Nanobody replacements against a Sporosarcina YpoC-like protein

The binder covers a mostly helical surface on a YpoC-like domain-containing protein from Sporosarcina, where charged and nonpolar side chains mingle beside a short loop. All structures and binding outcomes here are computed, not measured.

Target: MDNSKPTVTKDQIMPYFDKWESLKPEIQQLYDLKQPNASEWMIIAIANYEELLQACAPVGGSDRRTKMEPLNGEERLQFIKDKLISPFALIQLSLLYTELRKKVSRFITN

Starting nanobody: QVQLVESGGGLVQVGGSLRLSCVVSGSISSMPLMGWYRQAPGKRREMVADIYSNGKAFYAGSVKGRFTISRDNAKKTSYLQMNNVKPEDTGVYYCRLISESQYWGQGTQVTVSS

Co-folded model of the target and the binder:
Amino acid sequence: MDNSKPTVTKDQIMPYFDKWESLKPEIQQLYDLKQPNASEWMIIAIANYEELLQACAPVGGSDRRTKMEPLNGEERLQFIKDKLISPFALIQLSLLYTELRKKVSRFITN
Amino acid sequence: QVQLVESGGGLVQVGGSLRLSCVVSGSISSMPLMGWYRQAPGKRREMVADIYSNGKAFYAGSVKGRFTISRDNAKKTSYLQMNNVKPEDTGVYYCRLISESQYWGQGTQVTVSS
Repeated sequence: MDNSKPTVTKDQIMPYFDKWESLKPEIQQLYDLKQPNASEWMIIAIANYEELLQACAPVGGSDRRTKMEPLNGEERLQFIKDKLISPFALIQLSLLYTELRKKVSRFITN
Repeated sequence: QVQLVESGGGLVQVGGSLRLSCVVSGSISSMPLMGWYRQAPGKRREMVADIYSNGKAFYAGSVKGRFTISRDNAKKTSYLQMNNVKPEDTGVYYCRLISESQYWGQGTQVTVSS
């Protein structure tokens, strides 16, 4: 693998992961307390995930690097969007973030 | 219906400062996230800054330390203070609100000249 031409920089993606790490425990607390506004915060976390995916994609891209997306990611994300009232949605979104972090880690540069 | 209106854009010299404002009008139950995005010609729209209702803020790496986002919940307004601007800060700046759905402003042009 040619590491001399990185497609993703740490500065471009780490703010999105930082936001997710801040959001997750707050959303979990809202679900635990059965607060109906948990869904609004899930919308924020989903939008952040989608923007992170875009930040990971190469500019102008027919490049196979769009394969950084988790397996079946779009279908799984739609399922999450359809189930926002359930705390199960947060578990599923967390899996998407974790898988994306693992896939991206091999392409991050300083 | 919810509307977001940006103001404060314009021409600014390299190293200068500019302050953008975004006012939310219409009926909205909550404003958990307000933010600013920008788009330069030929580039994707990118996040600049987000601020949560509790005051916690997040910044793109390219603007951290130079830009400050703030909000006035009583006025339903967010602000982006842009300091020490660089040519790469040129673009159309969009306000965003996330509530029960996402809302976007029309954009305001910022042009950084030498």

Numbering is sequential along each chain rather than following an antibody scheme. Replacements are always in the binder, and the starting design is the first running best.

Round 1. Q: Binder Ser99, in CDR3, grazes target Glu40 and Ile43. Assess whether S99E is likely to gain or lose affinity. A: It is likely to lose affinity. Glu99 only brushes Ile43, and its negative charge is probably unwelcome near Glu40. The starting design stays.

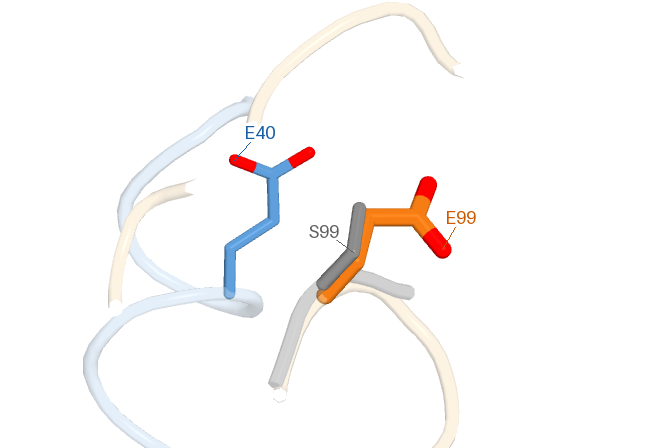
S99E near target Glu40, with the old side chain gray, the new one orange and target residues blue. Here and below, any dashes link polar atoms that lie close in one sampled model; only those that persist from model to model count as bonds in the text.

Round 2. Q: Binder Glu100, in CDR3, lies near the like charge of target Glu40. I'm curious: does E100R leave the target bound more firmly in the model? A: No, about as firmly, so it is set aside. Arg100 rests against Glu40 without forming a salt bridge, which suggests that reversing this charge alone offers little.

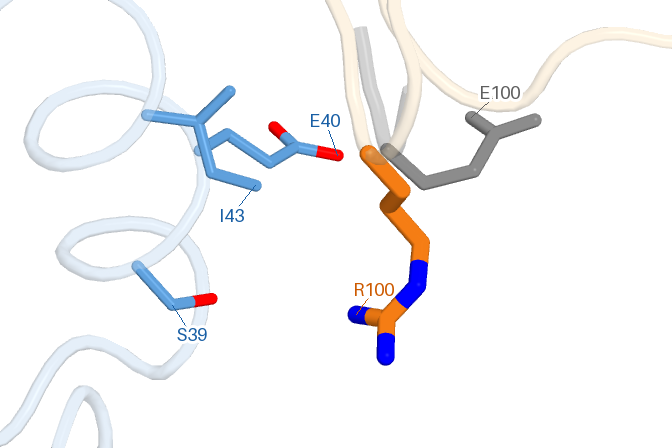
E100R with target Ser39, Glu40 and Ile43.

Round 3. Q: In the binder's CDR2, Ser53 skims target Trp41 and Tyr59 skims Pro15. Does the S53K/Y59R variant retain less predicted affinity than the running best? A: No, about the same, and it is not kept. Neither new side chain finds a lasting partner. Binder Lys56 gains a salt bridge to target Glu26, with no evident net benefit.

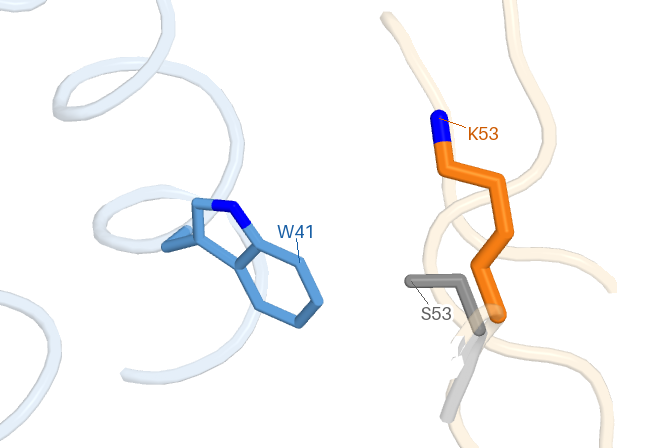
S53K beside target Trp41.

Round 4. Q: Binder Leu33 (CDR1) lies against target Ile44, and Phe58 (CDR2) against Asp18, Lys19 and Ser22. Would L33N/F58K be preferred over the running best? A: No, the running best is predicted to bind far better. The variant has no reliable placement. Trading an aromatic ring for a positive charge beside Lys19 may hurt, though Asn33 could share the blame.

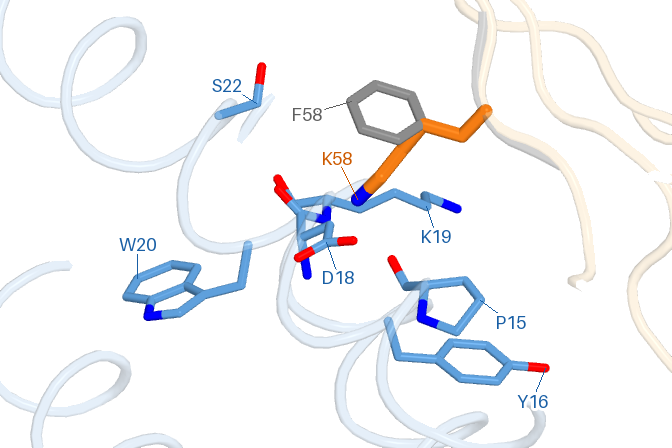
F58K overlaid on the earlier pose, with target Asp18, Lys19, Ser22 and neighbours.

Round 5. Q: Binder Tyr52, in CDR2, nestles against target Leu23 and Trp41. Is Y52A likely to gain or lose affinity? A: Likely neither, and Tyr52 stays. Ala52 still meets Trp41, while binder Phe58 picks up Leu23, perhaps compensating for the missing ring.

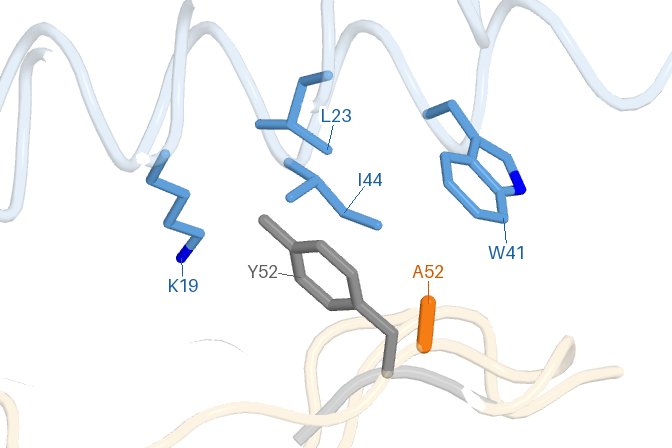
Y52A with target Lys19, Leu23, Trp41 and Ile44.

Round 6. Q: Binder Ser29, in CDR1, has only a glancing contact with target Glu40. Does S29K leave the target bound more firmly in the model? A: No, about as firmly, so Ser29 remains. Binder Ile98 gains contact with target Ile43, but Lys29 settles on nothing. A nearby opposite charge does not guarantee a salt bridge.

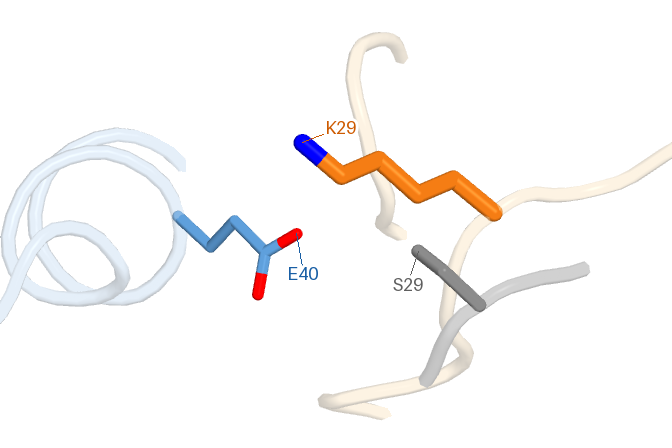
S29K near target Glu40.

Round 7. Q: In the binder's CDR3, Arg96 forms a salt bridge with target Glu51 while lying near the like-charged Lys19, and Gln102 grazes Ala47. Does R96Y/Q102M retain less predicted affinity? A: Yes, far less, and it is dropped. No dependable pose emerges. Losing the charge that pairs with Glu51 is a plausible cause, though the replacements cannot be separated.

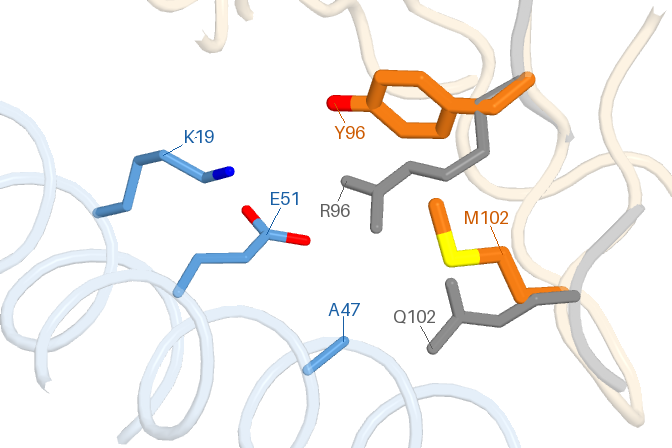
R96Y and Q102M overlaid on the earlier pose, with target Lys19, Ala47 and Glu51.

Round 8. Q: Binder Asp50, in CDR2, makes a salt bridge with target Lys19. Would D50T be preferred for engaging the target? A: No, the running best is predicted to bind far better. The variant cannot be placed with confidence. Neutral threonine offers Lys19 no countercharge, so this single replacement suggests that the aspartate anchors the interface.

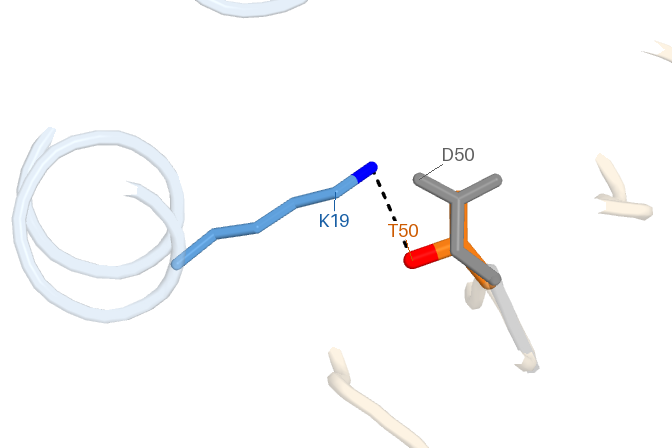
D50T beside target Lys19.

Round 9. Q: Binder Tyr52 covers target Leu23 and Trp41, and Glu100 sits near Glu40. Assess whether Y52W/E100S is likely to gain or lose affinity. A: It is likely to gain, and becomes the running best. Trp52 keeps both contacts and adds Ser22, while Ser100 lightly touches Glu40 and Ile43. Binder Arg96 also no longer sits close to target Lys19. A broader ring and less repulsion may both help, but neither replacement is tested alone.

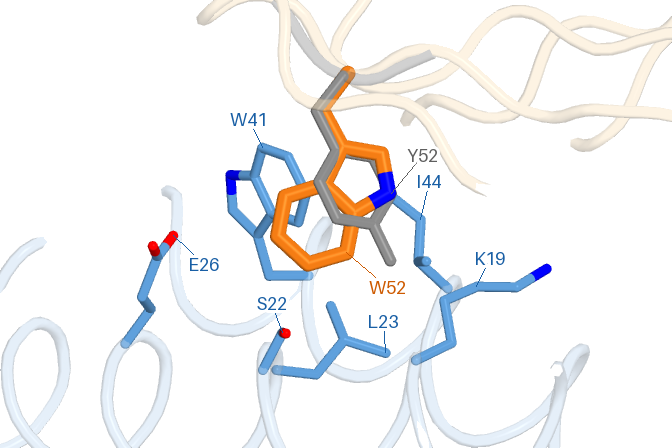
Y52W with target Ser22, Leu23, Trp41 and neighbours.

Round 10. Q: Binder Leu33, in CDR1, rests on target Ile44. I'm curious: does L33Q leave the target bound more firmly in the model? A: Yes, more firmly, and it is carried forward. Gln33 keeps Ile44 and hydrogen-bonds to Lys19. Binder Trp52 also reaches Lys19, and Lys56 hydrogen-bonds to target Ser22. Glutamine seems long enough to lie along a nonpolar residue while offering a polar tip.

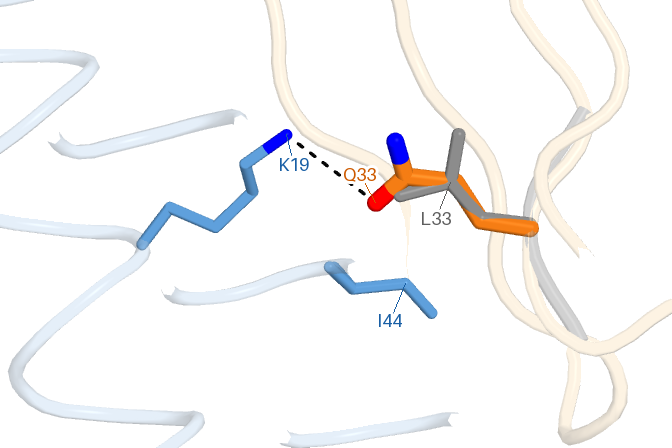
L33Q with target Lys19 and Ile44.

Round 11. Q: Binder Pro32 (CDR1) sits against target Glu40, Trp41 and Ile44, and Lys56 (CDR2) hydrogen-bonds to Ser22. Does P32Y/K56H retain less predicted affinity? A: Yes, far less, so it is discarded. Tyr32 keeps that packing and hydrogen-bonds to Glu40, but binder Ser30 loses its own bond there, and His56 hardly reaches Ser22. These small shifts do not explain so large a drop, though proline may help shape the loop.

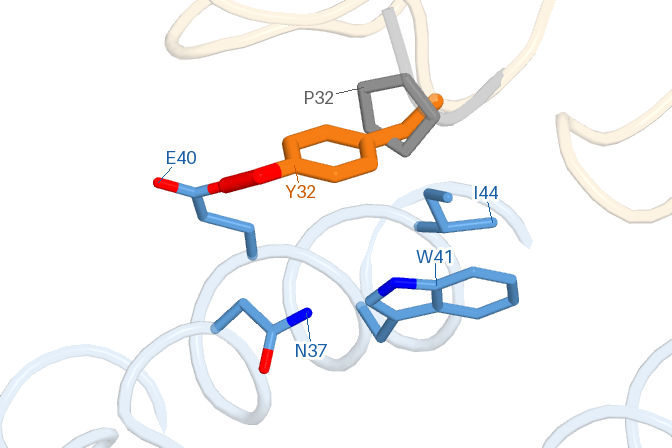
P32Y with target Asn37, Glu40, Trp41 and Ile44.

Round 12. Q: Binder Ser30 (CDR1) hydrogen-bonds to target Glu40, and Ser99 (CDR3) brushes Glu40 and Ile43. Would S30G/S99R be preferred? A: No, the running best is predicted to bind better. Arg99 forms a salt bridge with Glu40, but Gly30 loses contact. The hydrogen bonds from binder Gln33 to Lys19 and Lys56 to Ser22 also vanish. Those losses may outweigh the new charge pair.

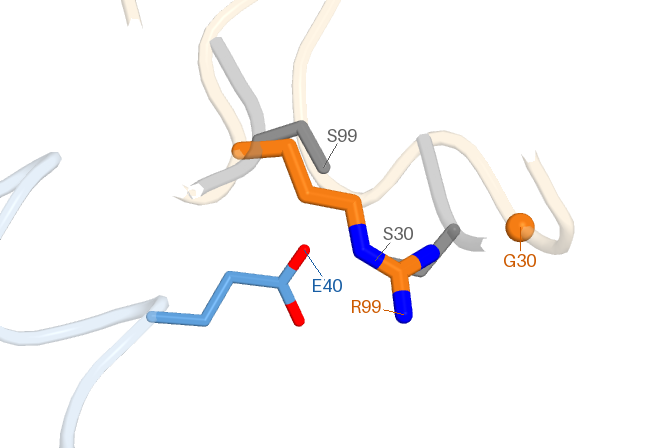
S99R and S30G around target Glu40.

Round 13. Q: Binder Phe58 lies across target Lys19 and Ser22, and Gln102 skims Ala47. Is F58I/Q102H likely to gain or lose affinity? A: It is likely to lose a great deal, and is not kept. Ile58 meets only Ser22, His102 grazes Ile43 and Ala47, and binder Gln33 loses its bond to Lys19. A flat ring may cover the lysine's carbon chain better than a branched group, though His102 could contribute.

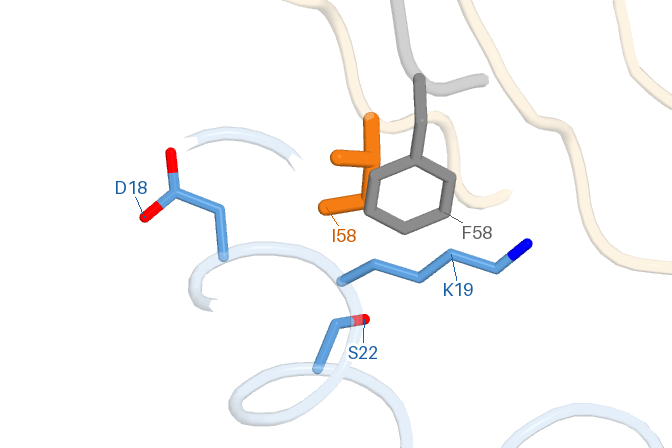
F58I with target Asp18, Lys19 and Ser22.

Round 14. Q: Binder Ser53 lightly touches target Trp41, as Tyr59 does Pro15. Does S53N/Y59V leave the target bound more firmly in the model? A: Yes, more firmly, making it the running best. Asn53 hydrogen-bonds to Trp41, and Val59 has no stable contact. Binder framework residue Met47 settles onto target Pro15 and Tyr16, although Pro32 leaves Trp41 and Ile44, and Gln33 loses its Lys19 bond. The new hydrogen bond, the resettling or both could explain the gain.

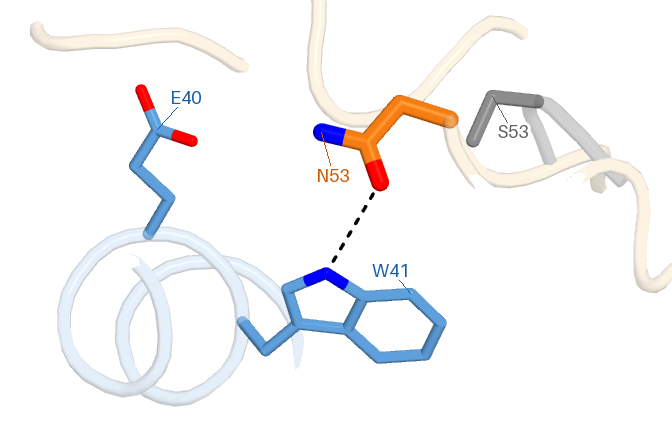
S53N with target Glu40 and Trp41.

Round 15. Q: Binder Asp50 presses against target Lys19 and pairs with its charge. Does D50E retain less predicted affinity? A: Yes, far less, so Asp50 stays. Glu50 preserves the salt bridge, but binder Met47 loses Pro15 and Lys19, and Asn53 loses its bond to Trp41. The extra methylene probably disturbs the surrounding fit, so length appears to matter alongside charge.

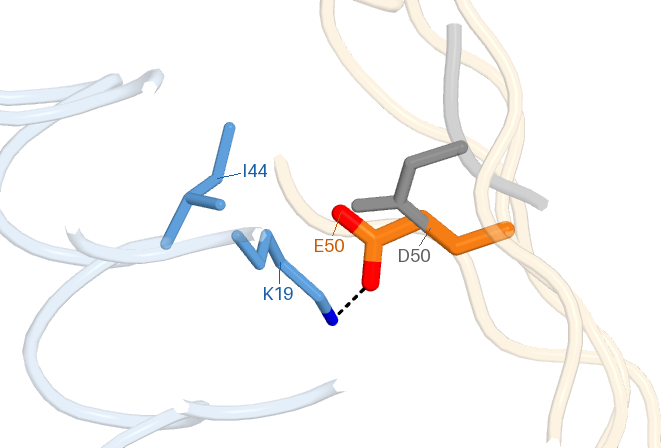
D50E with target Lys19 and Ile44.

Round 16. Q: Binder Phe58 now covers target Pro15, Asp18 and Lys19, while Gln102 grazes Ala47, Glu50 and Glu51. Would F58N/Q102Y be preferred? A: No, the running best is predicted to bind far better. Tyr102 lies on Ile43 and Ala47 and hydrogen-bonds to the latter's backbone, but Asn58 scarcely meets Lys19. The pose shifts, and binder Met47 loses Pro15, Tyr16 and Lys19. The new contacts apparently cannot make up for uncovering that helix.

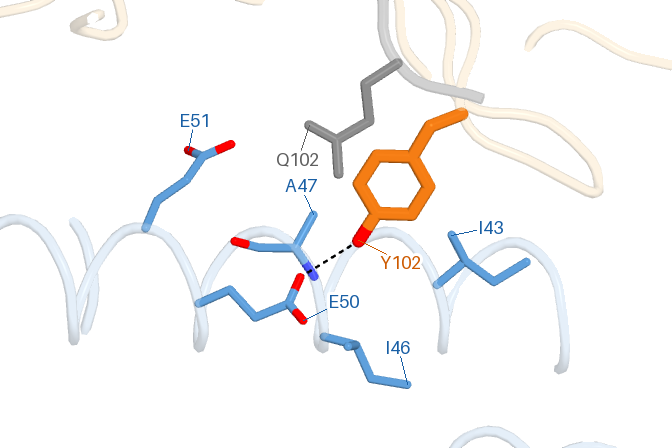
Q102Y with target Ile43, Ala47 and neighbours.

Round 17. Q: Binder Asp50 and Arg96 form salt bridges with target Lys19 and Glu51, respectively. Assess whether D50V/R96K is likely to gain or lose affinity. A: It is likely to lose heavily, and is dropped. The binder adopts a different pose, with Val50 on Ile43 and Lys96 brushing Ile44. Both bridges are gone, suggesting that they help orient the binder.

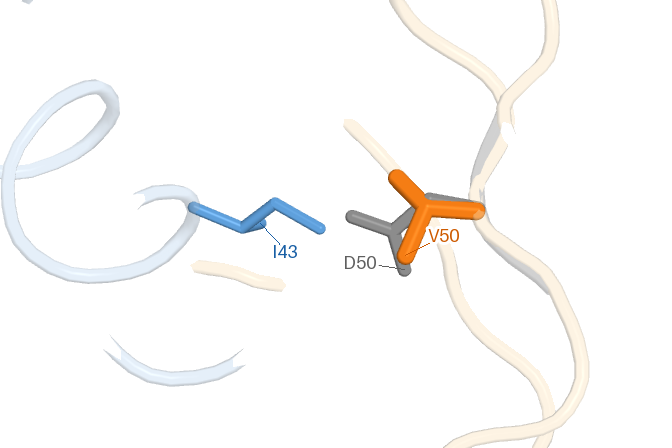
D50V near target Ile43, with the two binders superimposed.

Round 18. Q: Binder Asp50 pairs with target Lys19, while Asn54 (CDR2) hydrogen-bonds to Glu26 and rests on Trp41. Does D50F/N54D leave the target bound more firmly in the model? A: No, far less firmly, and it is set aside. No trustworthy pose is found. Phenylalanine removes the countercharge to Lys19 and Asp54 may repel Glu26, so either could be responsible.

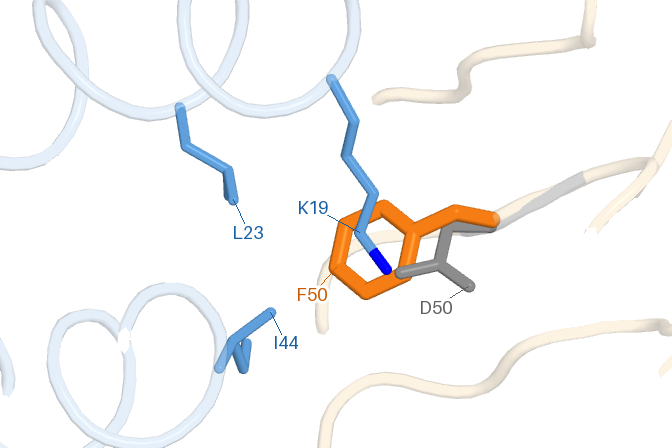
D50F overlaid on the earlier pose, with target Lys19, Leu23 and Ile44.

The best design overall comes from round 14 and carries L33Q, Y52W, S53N, Y59V and E100S. It is predicted to bind far better than the start, with a confidently modelled interface.

Final nanobody: QVQLVESGGGLVQVGGSLRLSCVVSGSISSMPQMGWYRQAPGKRREMVADIWNNGKAFVAGSVKGRFTISRDNAKKTSYLQMNNVKPEDTGVYYCRLISSSQYWGQGTQVTVSS

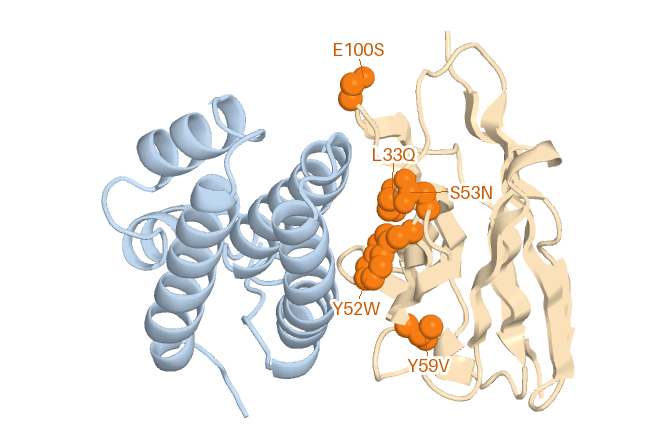
The final complex, with the target pale blue, the binder pale orange and side chains that differ from the start as orange spheres.

The predictions favor a short acid at binder position 50, facing target Lys19, where even glutamate fares badly. They also favor keeping Arg96 against target Glu51 and Phe58 over Pro15, Asp18 and Lys19, although these two are only ever replaced alongside other residues.

Around them, the favored design uses Gln33 on target Ile44, broad Trp52 across Lys19, Ser22, Leu23 and Trp41, and polar Asn53 at Trp41. Binder Ser30 and Pro32 meet Glu40, Asn54 and Lys56 meet Glu26, and small neutral serines occupy 99 and 100. Tyr37, Arg44, Met47 and Ile98 also contact the target but are never varied.

The predictions argue against an acid at position 99, against giving up either central salt bridge, and against gaining an edge contact at the cost of covering the Lys19 helix. Added positive charges at 29, 53, 59 and 100 bring no predicted advantage.